# Nanobody designs against a 2Fe-2S iron-sulfur cluster protein from Aminicella lysinilytica

Target sequence: MIVKIDLKKDATVMEQLQKAGVDVPSDCGGRGMCGKCRVRFLDDAPEPTKAEKNIIAKGRLDAGWRLACSCYYSGQAELEIQEH

Starting nanobody (both chains numbered sequentially): QVQLVESGGGLVQAGGSLRLSCAASGRTFSIYAMGWFRQAQGKEREFVATIWISLDVLYYTNSVKGRFTISRDDATNTVYLQMNSLKPEDTAIYYCAAADSKENKKGYRVESFDYWGQGTQVTVSS

Structure prediction before any mutation:
Amino acid sequence: MIVKIDLKKDATVMEQLQKAGVDVPSDCGGRGMCGKCRVRFLDDAPEPTKAEKNIIAKGRLDAGWRLACSCYYSGQAELEIQEH
Amino acid sequence: QVQLVESGGGLVQAGGSLRLSCAASGRTFSIYAMGWFRQAQGKEREFVATIWISLDVLYYTNSVKGRFTISRDDATNTVYLQMNSLKPEDTAIYYCAAADSKENKKGYRVESFDYWGQGTQVTVSS
Repeated sequence: MIVKIDLKKDATVMEQLQKAGVDVPSDCGGRGMCGKCRVRFLDDAPEPTKAEKNIIAKGRLDAGWRLACSCYYSGQAELEIQEH
Repeated sequence: QVQLVESGGGLVQAGGSLRLSCAASGRTFSIYAMGWFRQAQGKEREFVATIWISLDVLYYTNSVKGRFTISRDDATNTVYLQMNSLKPEDTAIYYCAAADSKENKKGYRVESFDYWGQGTQVTVSS
């Protein structure tokens, strides 16, 4: 599923997606250690965090994958979401 | 109640374009989501593209990404589906749908939509 949404930096990407009615996979309750809250930025992705670099392979980081529960972004985003 | 009227379907060659329109009438002020689903012969109705009106959030199924664009004219309560680079796999009946229920917050599931148009046939020849 592809979602186009305006994001703000006052909440995580996951919180904002959940308020928009998007189910984002998560086992850890939103604090970034399980690696299951993955989303892909189809355009420009934010700089990866240290946690993302430790959990996500470099090739997938280069493809725009991030952890929604620890990721912040401001602006219009087009995101690939896996829904269960 | 809400009535939905689709238009713009037809026959087109692969690689071609069509623009679908859906005009909503009646109690339209309560509509929070509108969009398009499709049903190919022998298949279940599937999500194509929807808009969550109050939040300005757009949803697309993966197979139409980069080819289809949903848009809305607020003044006329009309949603559009611009379909570019059409493929034979896009052949289906396209249904306009609208939702006014607050119980479901997913603008991409069939069960979330309360009102449906009669459908318009889109046929893409190879």

All structures and outcomes here were predicted by computation, and none was measured in an assay.

## Glu103Arg

The Glu103Arg mutant's predicted engagement with the target faded relative to the starting design. Glu103, in the binder's CDR3, had no lasting contact with the target, and the arginine mutant could not be placed reliably. No lost contact at this position explained the decline, and the start remained the running best.

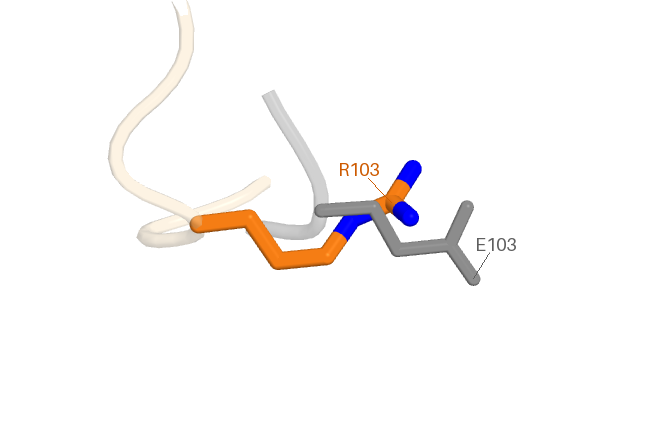
Glu103Arg, with no target residue near enough to draw; close-ups show old side chains in gray, new ones in orange and target residues in blue. Throughout, dashed lines are the polar contacts of just the one model drawn; the description keeps to bonds found in a majority of the models.

## Tyr32Leu

For Tyr32Leu, expected binding was on par with the running best's. The binder's Tyr32, in CDR1, made no persistent target contact, so its ring may have mattered little. The mutant's position on the target was uncertain, however, and the replacement was not kept.

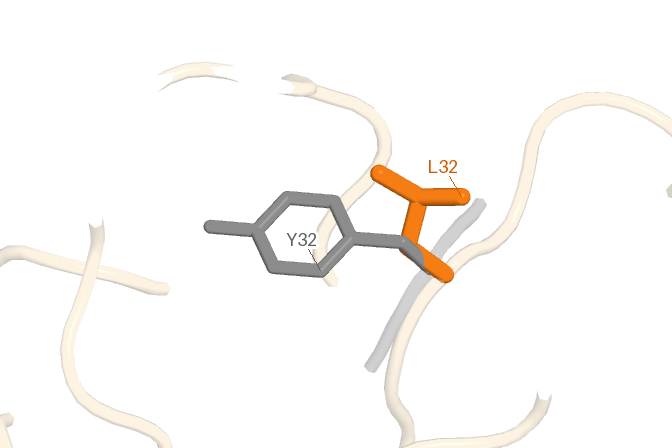
Tyr32Leu, with no target residue within drawing range.

## Lys105Pro

With Lys105Pro, modelled binding rose sharply. Lysine and proline at this CDR3 position both only grazed the target's Gly21. Elsewhere, the binder's Tyr108 gained packing against target Val22, while its Trp52 lost contact with target Gly21 and its Tyr59 with target Val3.

Proline restricts the backbone, so it may have held CDR3 in a shape that suited the target's Gly21–Asp23 loop. This mutant became the running best.

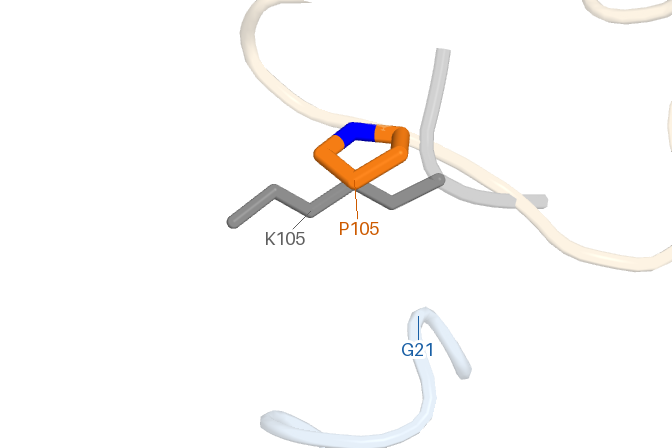
Lys105Pro beside the target's Gly21.

## Trp52Asn + Lys106Asn

Against the running best, Trp52Asn + Lys106Asn was predicted to bind worse. In the binder's CDR2, Trp52 had rested against Ala20 of a target helix, a contact the smaller asparagine did not maintain. In CDR3, Lys106 had lain against target Gly21 and formed a salt bridge with target Asp23, whereas Asn106 only hydrogen-bonded to the Gly21 backbone. Either loss could have contributed, and the pair was dropped.

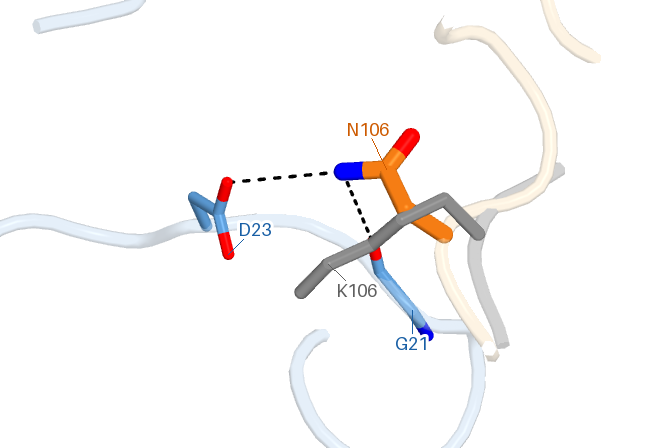
Lys106Asn from the double mutant, with target Gly21 and Asp23.

## Pro105Asn

The Pro105Asn mutant's engagement with the target likely weakened, according to the prediction. Asparagine lost proline's glancing contact with target Gly21, and the binder's Tyr108 moved its hydrogen bond from the backbone of target Asp23 to that of Gly21. Since proline outperformed both lysine and asparagine while hardly reaching the target, its value plausibly lay in shaping the loop. Pro105 stayed.

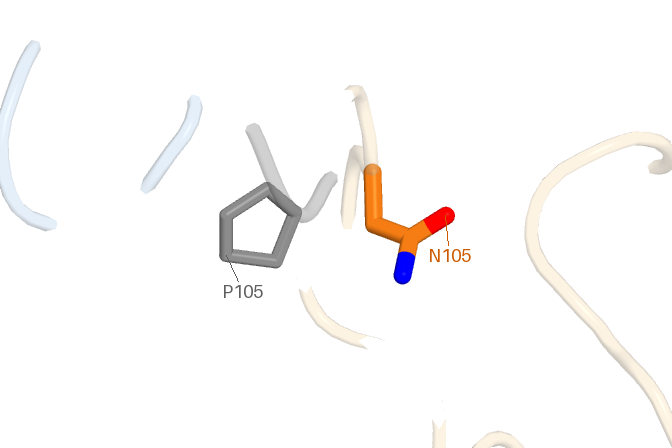
Pro105Asn, with no target residue close enough to appear.

## Lys106Leu + Tyr108Met

For Lys106Leu + Tyr108Met, expected binding was far weaker than the running best's. The binder's Tyr108 had spread its ring across target Met1, Val22 and Glu83 and hydrogen-bonded to the Asp23 backbone. Methionine lacks both the ring and the hydroxyl, and leucine cannot reproduce Lys106's salt bridge to Asp23. No dependable complex emerged, and the cost could not be divided between the replacements. Neither was kept.

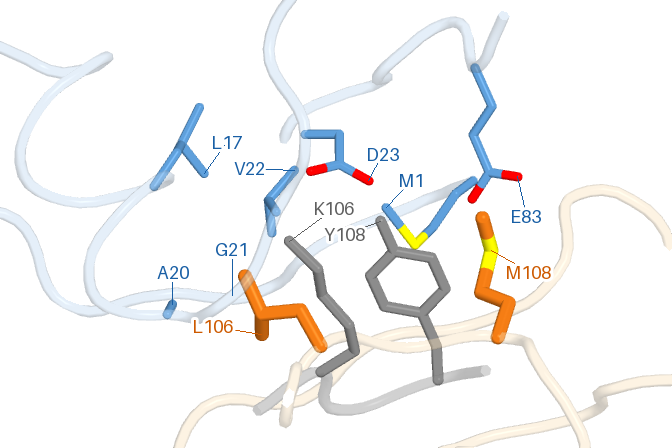
Tyr108Met + Lys106Leu laid onto the earlier design's pose, with target residues including Met1, Gly21, Val22, Asp23 and Glu83.

## Leu58Glu + Tyr108Asn

With Leu58Glu + Tyr108Asn, binding dropped steeply in the model. Glu58, in the binder's CDR2, preserved the main-chain hydrogen bond to target Lys4 but lost leucine's packing against it, and formed no salt bridge despite the opposite charges. Asn108 still touched target Met1 and hydrogen-bonded to Glu83, but gave up Val22 and the Asp23 backbone.

The binder's Lys106 also lost its hold on target Gly21 and Asp23. New contacts, from binder Trp52 and Gly107 to target Gly21 and from binder Leu55 to target Lys19, apparently did not compensate. The mutant was set aside.

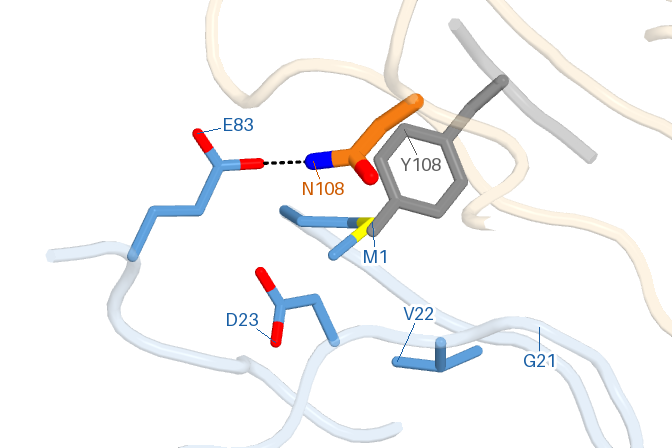
Tyr108Asn from the double mutant, with target Met1, Gly21, Val22, Asp23 and Glu83.

## Asp100Ala + Lys106Asn

Asp100Ala + Lys106Asn came out far worse than the running best in predicted binding. Neither aspartate nor alanine at CDR3 position 100 engaged the target consistently. Asn106 merely brushed target Gly21 and had no salt bridge to Asp23. That was the visible loss, although an effect of Ala100 on the loop could not be excluded. The pair was not retained.

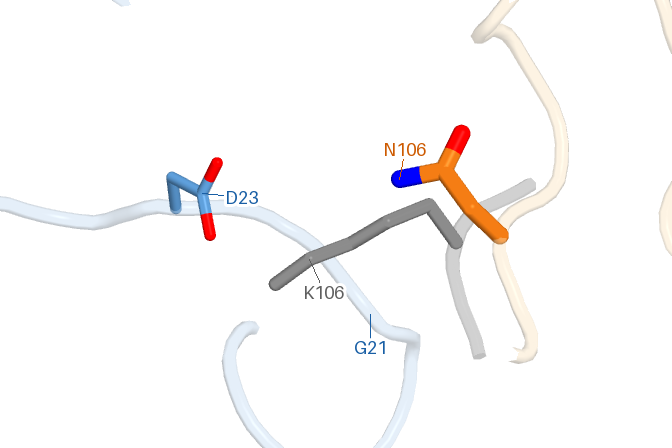
Lys106Asn, made together with Asp100Ala, near target Gly21 and Asp23.

## Trp52Asn + Ile53Leu

The Trp52Asn + Ile53Leu mutant's predicted engagement remained steady. Asn52 again gave up the contact with target Ala20, and the neighbouring CDR2 position 53 stayed off the target with either side chain. The binder's Lys106 lost its packing against target Gly21, and Tyr108 switched its hydrogen bond from the Asp23 backbone to Gly21's. Trp52 thus appeared dispensable, at least alongside Leu53. The running best was unchanged.

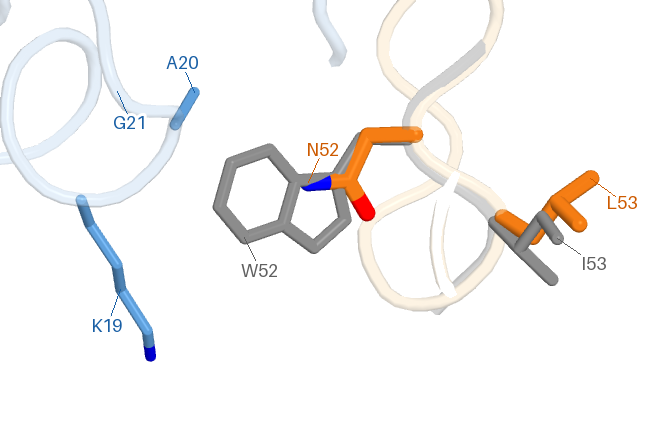
Trp52Asn + Ile53Leu near target Lys19, Ala20 and Gly21.

## Lys106Asn

For Lys106Asn alone, expected binding was much weaker than the running best's. Asparagine hydrogen-bonded to the backbone of target Gly21, but lysine's packing there and its salt bridge to Asp23 were gone. In this loop context, a short neutral amide seemed a poor substitute for a long cation facing an aspartate.

The replacement could therefore have accounted for the declines of both earlier mutants containing it, though the contacts did not explain why the one with Trp52Asn suffered less. Lys106 remained.

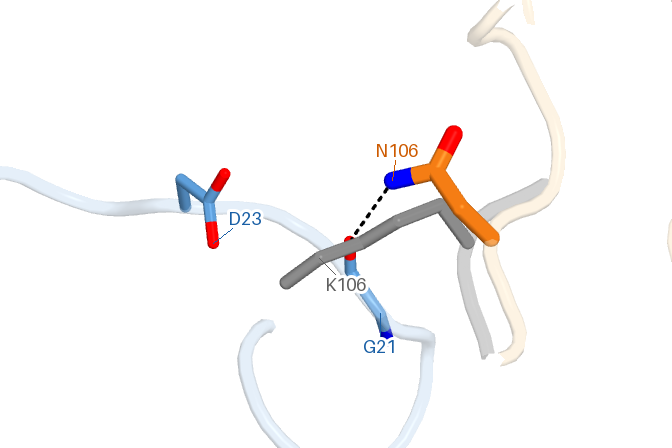
Lys106Asn with the target's Gly21 and Asp23.

## Glu103Arg in the Pro105 background

When Glu103Arg was tried on the running best, modelled binding fell. Neither side chain made a sustained target contact, so the interface offered no direct explanation. The charge reversal had now been unfavorable in both backgrounds, perhaps by disturbing the lysine-rich CDR3 itself. Glu103 was retained.

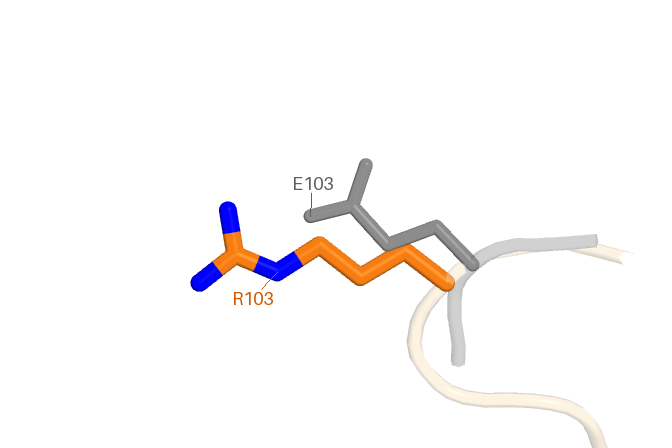
Glu103Arg, with no target residue near enough to be shown.

## Asp56Gly

Compared with the running best, Asp56Gly was equivalent in predicted binding. The binder's Asp56, in CDR2, only skimmed target Lys4, and glycine did the same. The nearby opposite charges had formed no salt bridge, which may be why the carboxylate was not missed. The replacement was not carried forward.

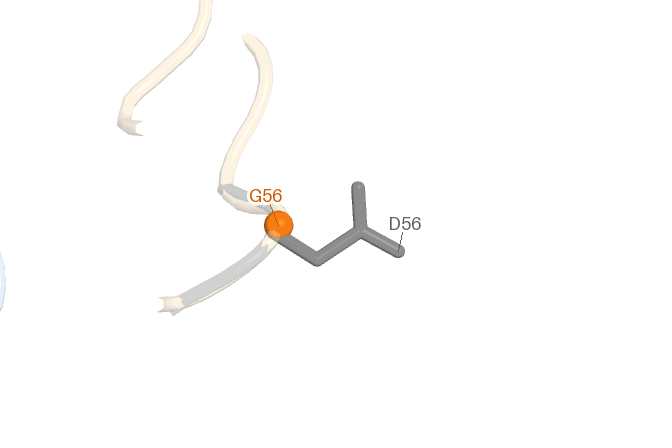
Asp56Gly next to target Lys4's neighbourhood, with no target residue close enough to draw.

## Val57Phe + Tyr108Trp

The Val57Phe + Tyr108Trp mutant's predicted engagement faded severely. The binder's Val57 had nestled between target Ile5 and Ala20, and Tyr108 had combined ring packing with a hydrogen bond to the target's Asp23 backbone. Both replacements added bulk and may have crowded these sites, but with no trustworthy placement of the mutant, neither could be singled out. Both were discarded.

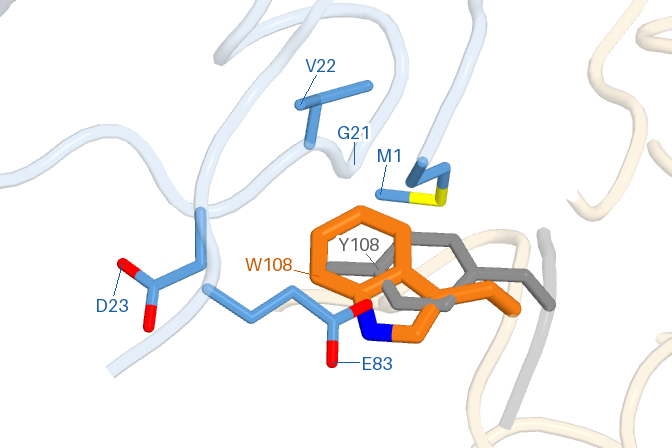
Tyr108Trp from the double mutant, with target Met1, Gly21, Val22, Asp23 and Glu83.

## Asp56Ile + Gly107Arg

For Asp56Ile + Gly107Arg, expected binding was far below the running best's. The binder's Asp56 and Gly107 had made only marginal contact with target Lys4 and Gly21, respectively, and the mutant's binding mode was unresolved. Position 56 had tolerated glycine, but that did not clear a branched isoleucine, so either replacement might have been responsible. The pair was dropped.

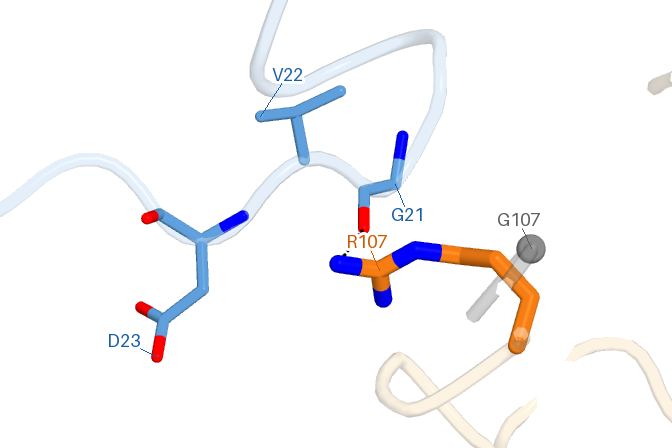
Gly107Arg from the double mutant, beside target Gly21, Val22 and Asp23.

## Lys106Asn + Gly107Phe

With Lys106Asn + Gly107Phe, binding rose in the model. Asn106 hydrogen-bonded to the backbone of target Gly21 and now also to Asp23, taking the place of lysine's salt bridge. The binder's Tyr108 added a hydrogen bond to the Gly21 backbone. Phe107 itself made no lasting target contact, where glycine had grazed Gly21.

Because Lys106Asn alone had been strongly unfavorable, Phe107 made the difference in this background. It may have constrained the loop so that its neighbours met the target at better angles, though it was never tried alone. The pair was carried forward as the running best.

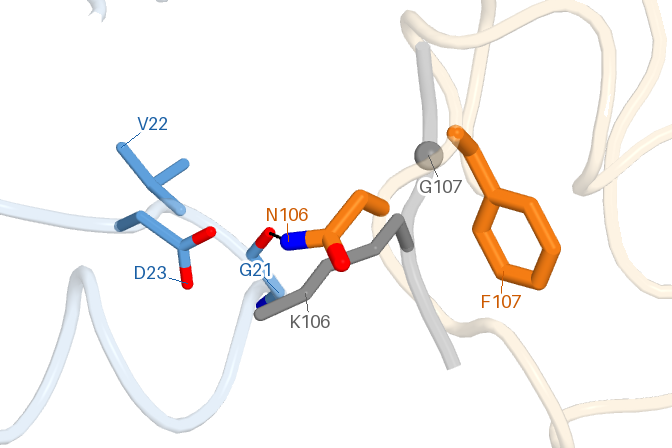
Lys106Asn + Gly107Phe with target Gly21, Val22 and Asp23.

## Val57Glu

Relative to the new running best, Val57Glu was predicted to bind far worse, and no reliable arrangement of the complex was found. Valine had supplied a compact nonpolar surface against target Ile5 and Ala20. A carboxylate there would probably shed water without finding a compensating partner. Val57 stayed.

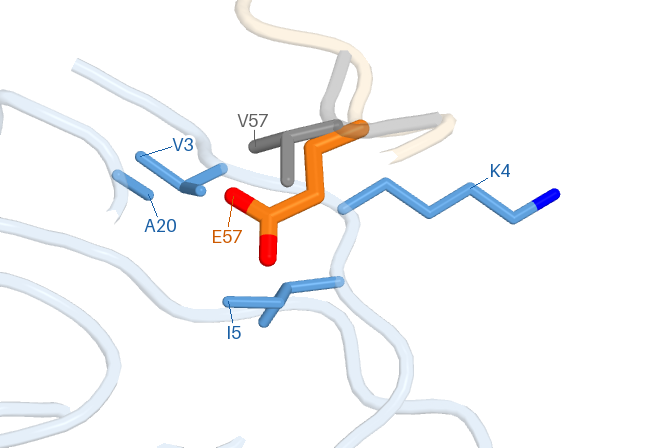
Val57Glu laid onto the earlier design's pose, with target Val3, Lys4, Ile5 and Ala20.

## Phe29Ser

The Phe29Ser mutant's engagement with the target likely held steady, by prediction. Neither residue at this CDR1 position kept contact with the target, consistent with the unchanged outcome. The replacement was not adopted.

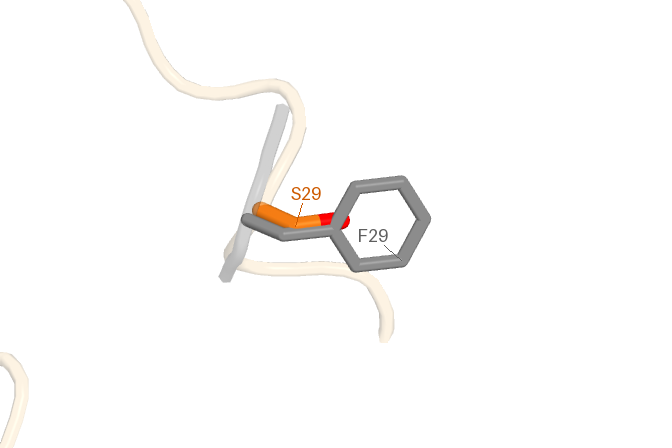
Phe29Ser, with no target residue in drawing range.

## Final design and target preferences

The best design overall carried Lys105Pro + Lys106Asn + Gly107Phe. It was predicted to bind far better than the start, with a confidently modelled interface.

Final sequence: QVQLVESGGGLVQAGGSLRLSCAASGRTFSIYAMGWFRQAQGKEREFVATIWISLDVLYYTNSVKGRFTISRDDATNTVYLQMNSLKPEDTAIYYCAAADSKENPNFYRVESFDYWGQGTQVTVSS

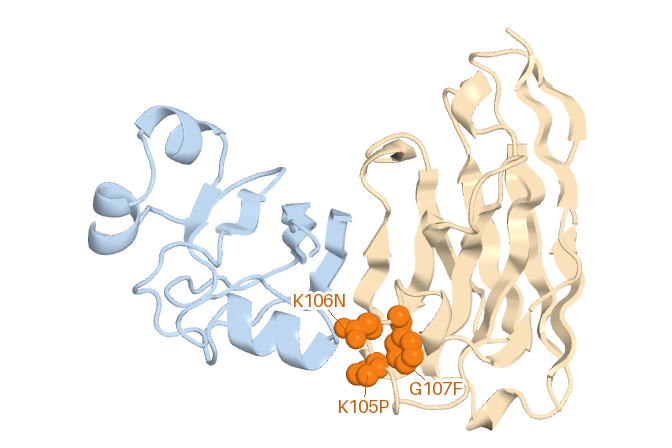
The whole final complex, with the target pale blue, the binder pale orange and side chains that differ from the start as orange spheres.

The predictions favored a binder that paired with the target's N-terminal strand. Binder Leu58 and Tyr60 made main-chain hydrogen bonds with target Lys4 and Ile2, and Asn62 bonded to the Met1 backbone. Around them, binder Tyr59 covered target Met1, Val3 and Val22 and hydrogen-bonded to the Ala20 backbone. Framework Phe47 met target Met1, and Lys65 lay against target Ile2 and Leu42, though close to the like-charged Arg40. Of these binder positions only 58 was varied. Beside the strand, the target's Ile5 and Ala20 appeared to suit a compact hydrophobic residue such as the binder's Val57.

At the target's Gly21–Asp23 loop, the predictions favored polar partners on a suitably shaped CDR3. That meant proline at 105 and either lysine at 106 or, better, asparagine accompanied by Phe107. Tyr108 supplied both packing and hydrogen bonds to the target backbone, and in the final design the binder's Arg109 formed a salt bridge with Asp23.

The predictions argued against glutamate at binder position 57, arginine at 103, and Asn106 without Phe107. Every mutant replacing Tyr108 also fared far worse, although each carried a second replacement. The changes tried in CDR1, and Asp56Gly, offered no predicted gain.